A lysine on one of the target's helices lies within reach of all three binding loops (CDRs) of this nanobody. The target is a bacterial arsenate reductase.

Target sequence: MGLKVYEYSKCSTCVKALKFLDTKKVKYEKLPIVEQPPTLKELKTMLSYLEEQGGSFKNLFNTSGQLYREFGISDKLKAGMTETEALKLLAANGKLIKRPFILSDKTGTVGFKEDVWKKLFTK

Starting binder: EVQLVESGGGLVQPGRSLTLSCAASGFTVFDNFMGWYRQAPGKQRELVALIGQTGTRYADSVKGRFTISRDNAKNSIYLQMNSLRPEDTALYYCAASYLYLPRTYWGQGTQVTVSS

The two are predicted to dock like this:
């Protein structure tokens, strides 16, 4: 039951998420999302979890990031960027991935919403 | 080397139509994104239309009037501009970008002037 948390130290949302996990005494492996981004396989696994939650591959993007704007991702998505193209781009560019990125063999989510996380990590 | 050559600009009356062309070399349009941007005097450059493999994207101000298209055999894109208005007056640039690089290549631009 290994939980991976891909995070970025300057991200206030990541700080809140790590404090939540520490308070709940959840064991996890902390990974630097920029230097060691989720693999293509991990991104596909996360996508499956997000789709079960009503989301899509678009939810994997850090839409507030500078690199998101520089690549023109919003316009390219609207011009038909495919899921396959998006996943490969995310795997190559950790700065594009929404954080925190929380993954195990049983569940996964991106971003921190306390009410969602209470359901995921409480008995 | 990527080169983009625009053509088809000119002076036209309001309500008329104009077609812009952009021929690309050193760049294959099939697997990439291409588009048209415009810049009016004193304004920032803005997206007009973008085309990828599976879809297109238009600025709200031109939807229903402008159509972007691609001819892979000629390695070119086009912008059909119908029902032109004075506010469409601008320098129109062809743009090309690879999906996997944060860089946009630009043509020199072609002037479109819509005036009575």
């Amino acid at each position: 039951m290994g939980l991976k948390v891909y995070e970025y130290s300057k991200c206030s949302t990541c700080v809140k998420a790590l404090k939540f996990l520490d308070t709940k005494k959840v064991k996890y492996e902390k990974l630097p999302i920029v230097e060691q981004p989720p693999t293509l396989k991990e991104l596909k696994t996360m996508l499956s979890y997000l789709e079960e939650q009503g989301g899509s591959f678009k939810n994997l993007f850090n839409t507030s990031g500078q690199l998101y704007r520089e690549f023109g991702i919003s316009d390219k998505l609207k011009a038909g960027m495919t899921e396959t193209e998006a996943l490969k781009l995310l795997a190559a560019n950790g700065k594009l991935i929404k954080r925190p990125f929380i993954l195990s063999d049983k569940t996964g989510t991106v971003g921190f919403k306390e009410d969602v996380w209470k359901k995921l990590f409480t008995k | 080397e990527v080169q983009l050559v625009e053509s088809g600009g000119g002076l036209v009356q309001p309500g008329r139509s104009l077609t812009l062309s952009c021929a690309a070399s050193g760049f294959t349009v099939f697997d990439n994104f291409m588009g048209w941007y415009r810049q009016a005097p004193g304004k920032q450059r803005e997206l007009v239309a973008l085309i990828g493999q599976t879809g297109t994207r238009y600025a709200d101000s031109v939807k229903g009037r402008f159509t972007i298209s691609r001819d892979n055999a000629k390695n070119s894109i086009y912008l059909q501009m119908n029902s032109l208005r004075p506010e469409d007056t601008a320098l129109y640039y062809c743009a090309a970008s690879y999906l996997y690089l944060p860089r946009t290549y630009w043509g020199q631009g072609t002037q479109v002037t819509v005036s009575s």

All structures and binding effects here are computed, not measured, and could be mistaken. Each mutant is compared with the parent sequence, the best design so far, and only an improvement is carried forward. Numbering runs sequentially along each chain, not by an antibody scheme, and that lysine is the target's Lys76.

Binder Leu50, in CDR2, rests against target Asp75, Lys76 and Ala79. Could changing leucine 50 to alanine give a tighter hold?

Prediction: No, a far looser hold. No reliable bound structure emerges, but a methyl group is probably too short to replace leucine's packing.

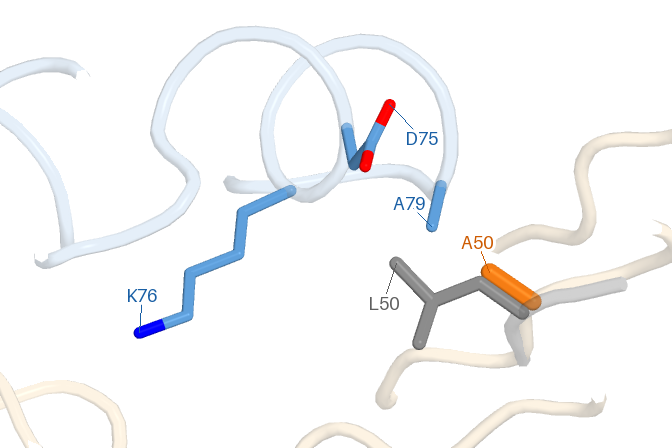
Leucine 50 to alanine, with the old side chain gray, the new one orange, and target Asp75, Lys76 and Ala79 blue. Dashes in these pictures mark polar contacts in a single prediction; the text goes by what most predictions agree on, which may be fewer bonds.

In CDR3, binder Tyr100 lies against target Lys88 and Leu89. Does tyrosine 100 to arginine send binding up, send it down, or leave it flat?

Prediction: Flat. Arginine loses that packing and brings a positive charge near Lys88, so the contacts do not explain the tolerance.

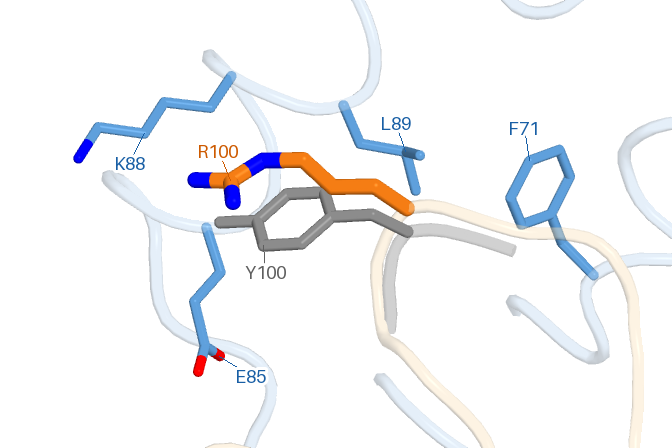
Tyrosine 100 to arginine, with target Phe71, Glu85, Lys88 and Leu89.

Binder Pro102, also in CDR3, touches target Glu70 and Phe71. Is binding lost with proline 102 to arginine?

Prediction: No, it is preserved. Arginine meets target Leu67 and Asn93 instead, while binder Tyr98 loses its backbone hydrogen bond to target Lys76. Gains and losses may cancel.

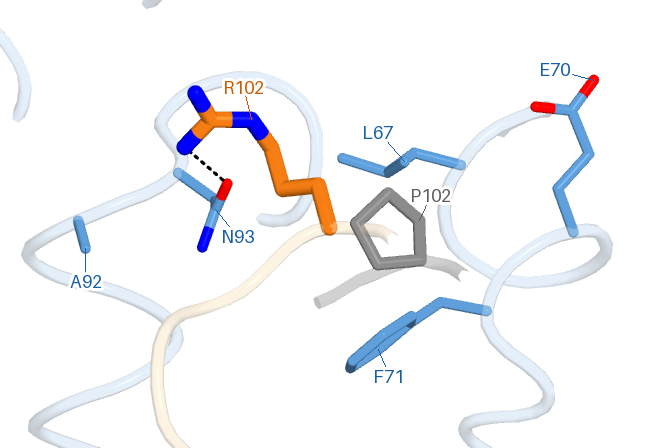
Proline 102 to arginine, with target Leu67, Glu70, Phe71 and Asn93.

In CDR1, binder Phe33 covers target Lys76, Ala79 and Met81. Does phenylalanine 33 to valine at least match the parent sequence?

Prediction: No, it falls far short. The binder's placement becomes uncertain, and valine likely cannot span the surface the ring covers.

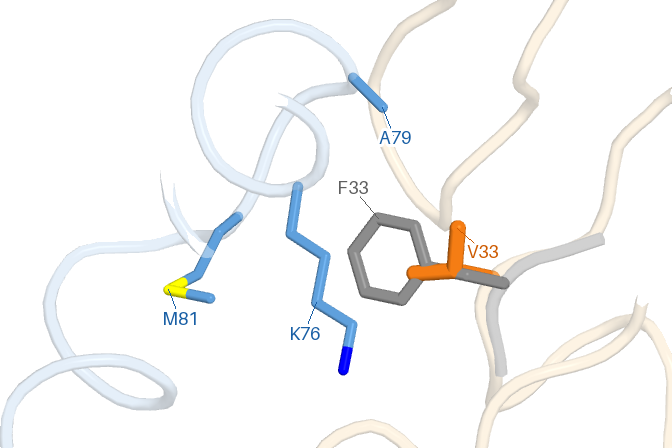
Phenylalanine 33 to valine, with target Lys76, Ala79 and Met81.

Back at binder Leu50, beside target Asp75, Lys76 and Ala79, is leucine 50 to valine a favourable change?

Prediction: No, unfavourable. There is no dependable structure to inspect. Valine costs less than alanine, perhaps because it retains more hydrophobic bulk.

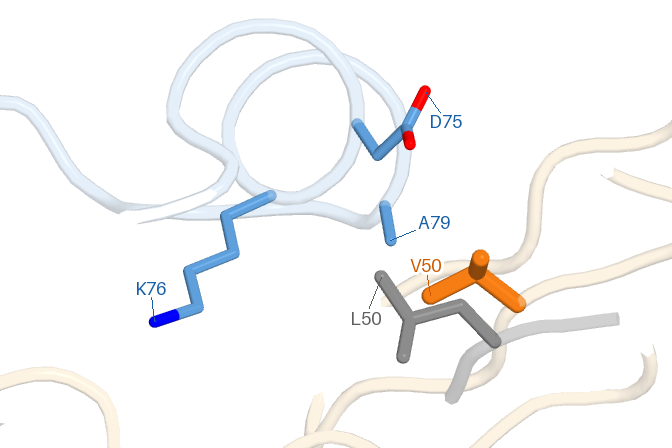
Leucine 50 to valine, with target Asp75, Lys76 and Ala79.

Against the same target patch, does leucine 50 to asparagine gain affinity?

Prediction: No, it greatly reduces affinity. The complex cannot be modelled with confidence. Asparagine is close to leucine in size, which suggests that polarity is the problem.

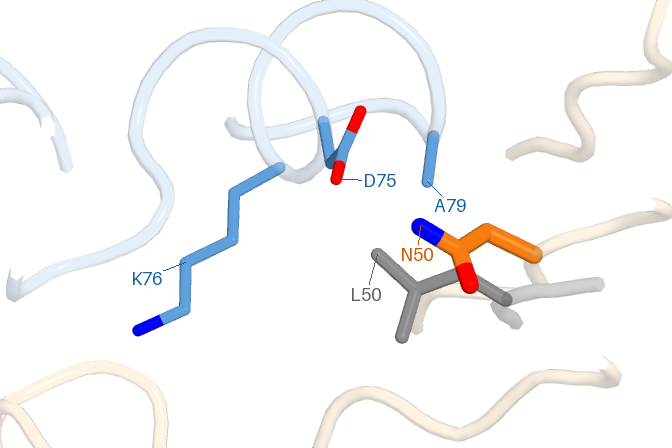
Leucine 50 to asparagine, with target Asp75, Lys76 and Ala79.

One neighbour of binder Leu50, target Asp75, is acidic. Could leucine 50 to lysine tighten the hold?

Prediction: No, the hold is much looser. No clear binding arrangement appears. Burying a charge may cost more than any pairing with Asp75 returns.

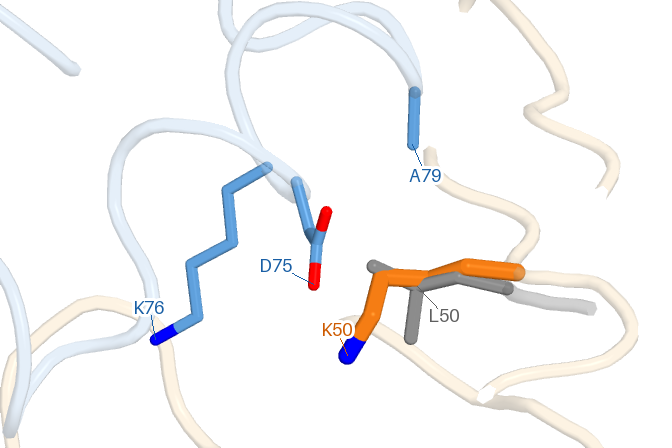
Leucine 50 to lysine, with target Asp75, Lys76 and Ala79.

Binder Gly55, in CDR2, hydrogen bonds to target Ala79, backbone to backbone. Is binding up, down or flat with glycine 55 to valine?

Prediction: Sharply down. The docking becomes uncertain, and a branched side chain may obstruct the close approach of the backbones.

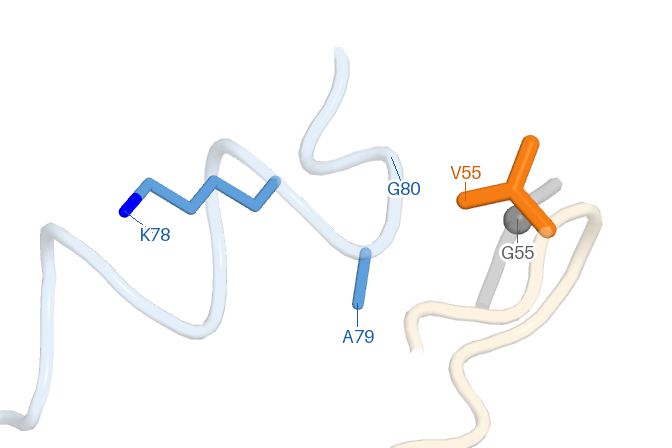
Glycine 55 to valine, with target Lys78, Ala79 and Gly80.

At that same backbone contact with target Ala79, is binding lost with glycine 55 to serine?

Prediction: Yes, it declines steeply. Again there is no trustworthy complex. Since even serine is costly, the loop may need a backbone shape that only glycine readily adopts.

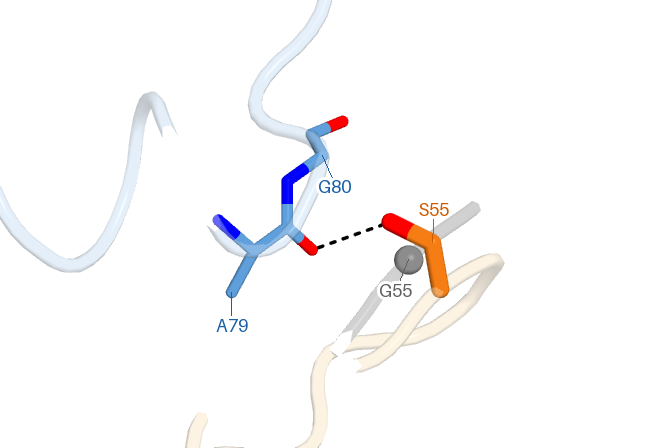
Glycine 55 to serine, with target Ala79 and Gly80.

Binder Gly52, in CDR2, only grazes target Ala79. Is glycine 52 to aspartate at least as good as the parent sequence?

Prediction: No, it is far worse. The mutant has no convincing placement, possibly because there is no room here for a charged side chain.

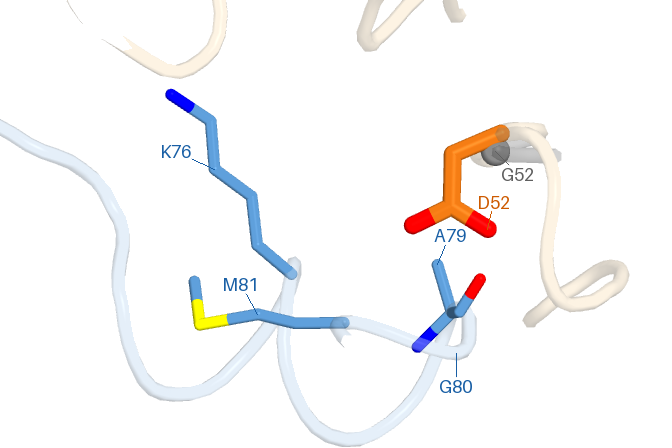
Glycine 52 to aspartate, overlaid on the parent's pose, with target Lys76, Ala79, Gly80 and Met81.

Nearby, binder Thr56 brushes target Lys78 and Ala79. Would you call threonine 56 to aspartate favourable?

Prediction: Neutral, neither favourable nor harmful. Aspartate makes the same faint contacts, suggesting that this side chain contributes little.

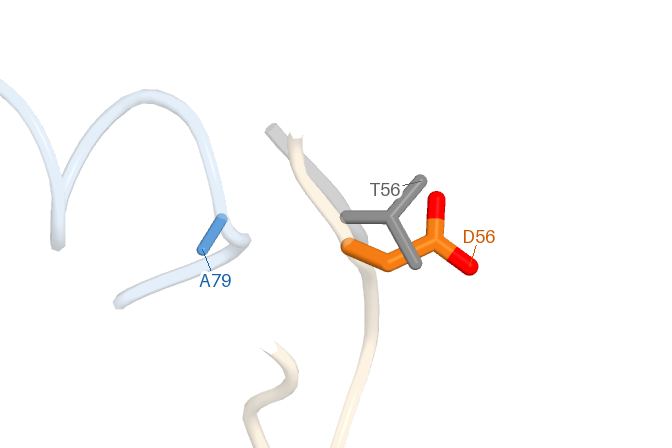
Threonine 56 to aspartate, with target Ala79.

Binder Arg57, in CDR2, forms a salt bridge with target Asp75 and leans on Ala79 and the similarly charged Lys78. Does arginine 57 to asparagine gain affinity?

Prediction: Yes, affinity improves, and this mutant becomes the parent sequence. Asn57 keeps the packing and hydrogen bonds to the backbone of Asp75. That bond and relief from repulsion by Lys78 seem to outweigh the lost salt bridge.

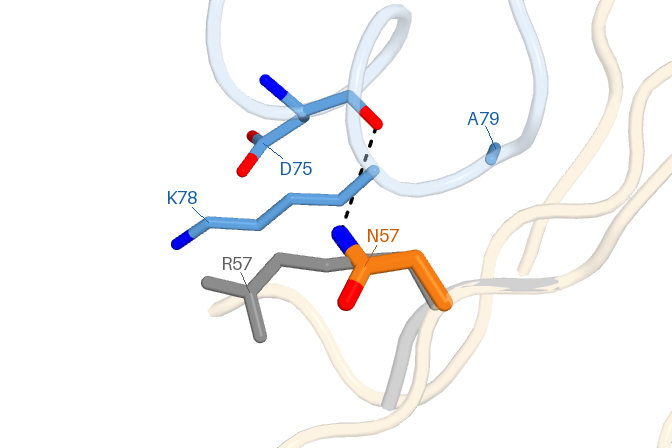
Arginine 57 to asparagine, with target Asp75, Lys78 and Ala79.

In this new parent, binder Ser97 of CDR3 scarcely reaches target Lys76. Could serine 97 to valine give a tighter hold?

Prediction: Yes, a tighter hold, and the change is kept. Valine also just skims Lys76. Binder Leu99 gains a backbone hydrogen bond to that lysine but leaves target Met81, and binder Leu50 slips off Lys76. The mixed contacts give no clear explanation, though valine may steady the loop.

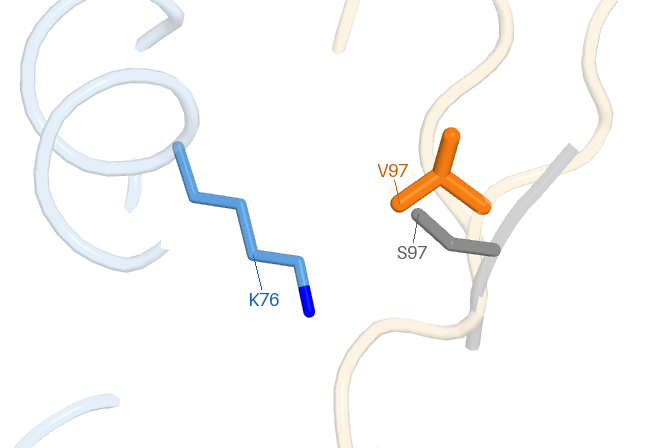
Serine 97 to valine, with target Lys76.

Binder Pro102 still sits against target Glu70 and Phe71. Up, down or flat: how does proline 102 to valine affect binding?

Prediction: Up, and the change joins the parent sequence. Val102 contacts target Leu67, Phe71 and Asn93. Binder Val97 now presses on target Phe71 and Lys76, and binder Leu50 regains Lys76. Better packing plausibly outweighs the loss of backbone hydrogen bonds from binder Tyr98 and Leu99 to that lysine.

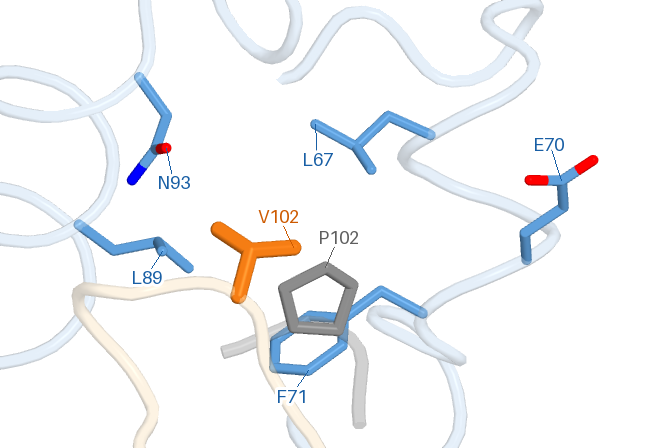
Proline 102 to valine, with target Leu67, Glu70, Phe71 and Asn93.

Binder Phe33 continues to cover target Lys76, Ala79 and Met81. Is binding lost with phenylalanine 33 to tyrosine?

Prediction: No, it stays about the same, so phenylalanine remains. Tyrosine keeps those contacts and adds hydrogen bonds to target Glu85 and the Met81 backbone. These may only repay the cost of taking its hydroxyl out of water.

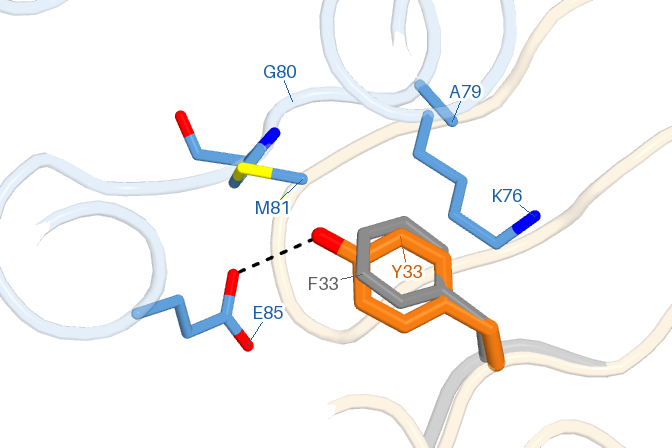
Phenylalanine 33 to tyrosine, with target Lys76, Ala79, Met81 and Glu85.

Binder Val97 nestles against target Phe71 and Lys76. Does valine 97 to proline clear the bar set by the parent sequence?

Prediction: No, it misses by a wide margin. Proline touches Lys76 and makes a backbone hydrogen bond to it, but loses Phe71. Binder Leu99 leaves target Phe71 and Leu89, and binder Tyr100 leaves target Glu85, suggesting a distorted CDR3.

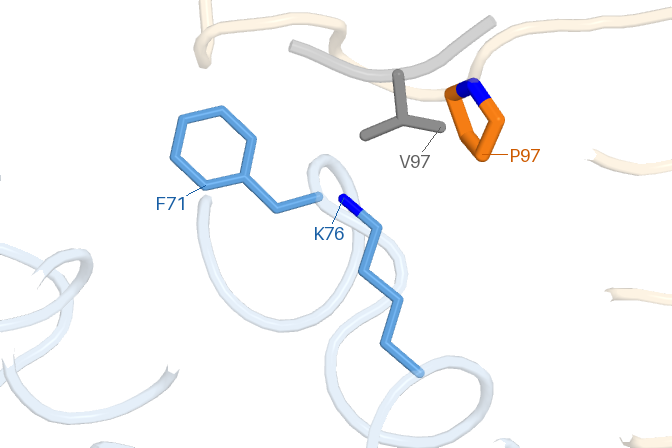
Valine 97 to proline, with target Phe71 and Lys76.

Where binder Phe33 spans target Lys76, Ala79 and Met81, is phenylalanine 33 to leucine favourable?

Prediction: No, strongly unfavourable. Leucine retains only Lys76. Taken with valine and tyrosine, this suggests that the position needs an aromatic ring's breadth.

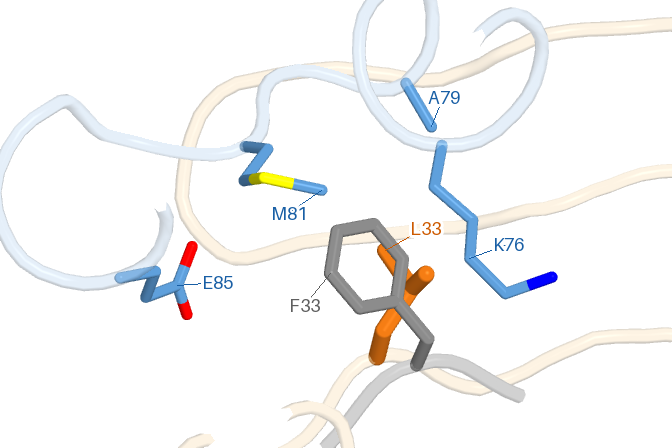
Phenylalanine 33 to leucine, with target Lys76, Ala79 and Met81.

Binder Leu99, in CDR3, fits among target Phe71, Glu85 and Leu89. Does leucine 99 to phenylalanine raise affinity?

Prediction: No, affinity drops heavily. No reliable complex is found, and the rigid ring may be too bulky for the space.

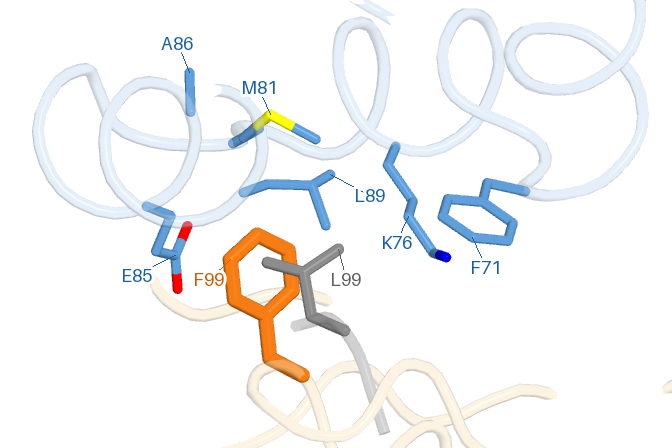
Leucine 99 to phenylalanine, with target Phe71, Met81, Glu85 and Leu89.

Binder Tyr100 now lies along target Glu85, Lys88 and Leu89, its backbone hydrogen bonded to Asn93. Could tyrosine 100 to lysine tighten the hold?

Prediction: No, a looser hold. Lysine merely brushes target Ala92 and Asn93. Arginine's tolerance in the earlier parent may reflect its flat tip, or tyrosine having less contact to lose there.

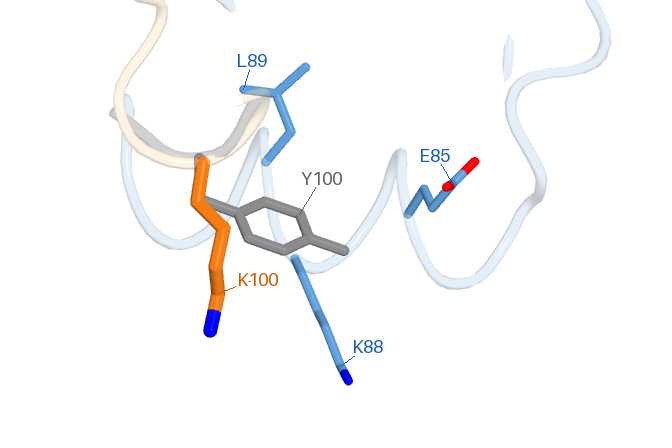
Tyrosine 100 to lysine, with target Glu85, Lys88 and Leu89.

The best design combines arginine 57 to asparagine, serine 97 to valine and proline 102 to valine. It is predicted to bind far better than the start, with a confidently modelled interface.

Final binder: EVQLVESGGGLVQPGRSLTLSCAASGFTVFDNFMGWYRQAPGKQRELVALIGQTGTNYADSVKGRFTISRDNAKNSIYLQMNSLRPEDTALYYCAAVYLYLVRTYWGQGTQVTVSS

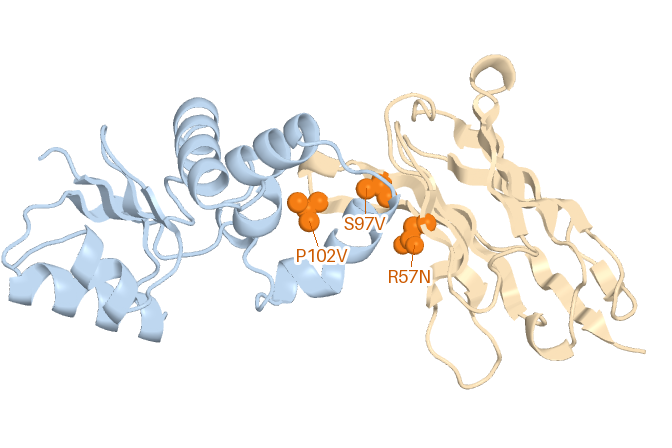
The final complex, with the target pale blue, the binder pale orange, and side chains that differ from the start as orange spheres.

Around target Asp75 to Met81, the predictions favour a binder with an aromatic ring at 33, leucine at 50, and glycine at 52 and 55. At 57, next to target Lys78, they prefer neutral asparagine to arginine. Around target Phe71 and Leu89, they favour moderately sized hydrophobic side chains in the binder, namely Val97, Leu99 and Val102, with Tyr100 alongside.

They argue against shorter, polar or charged residues at binder position 50, side chains on either glycine, and loss of the ring at 33. Proline at 97, phenylalanine at 99 and lysine at 100 are also best avoided. Overall, this target appears to reward a close fit more dependably than extra hydrogen bonds or charges.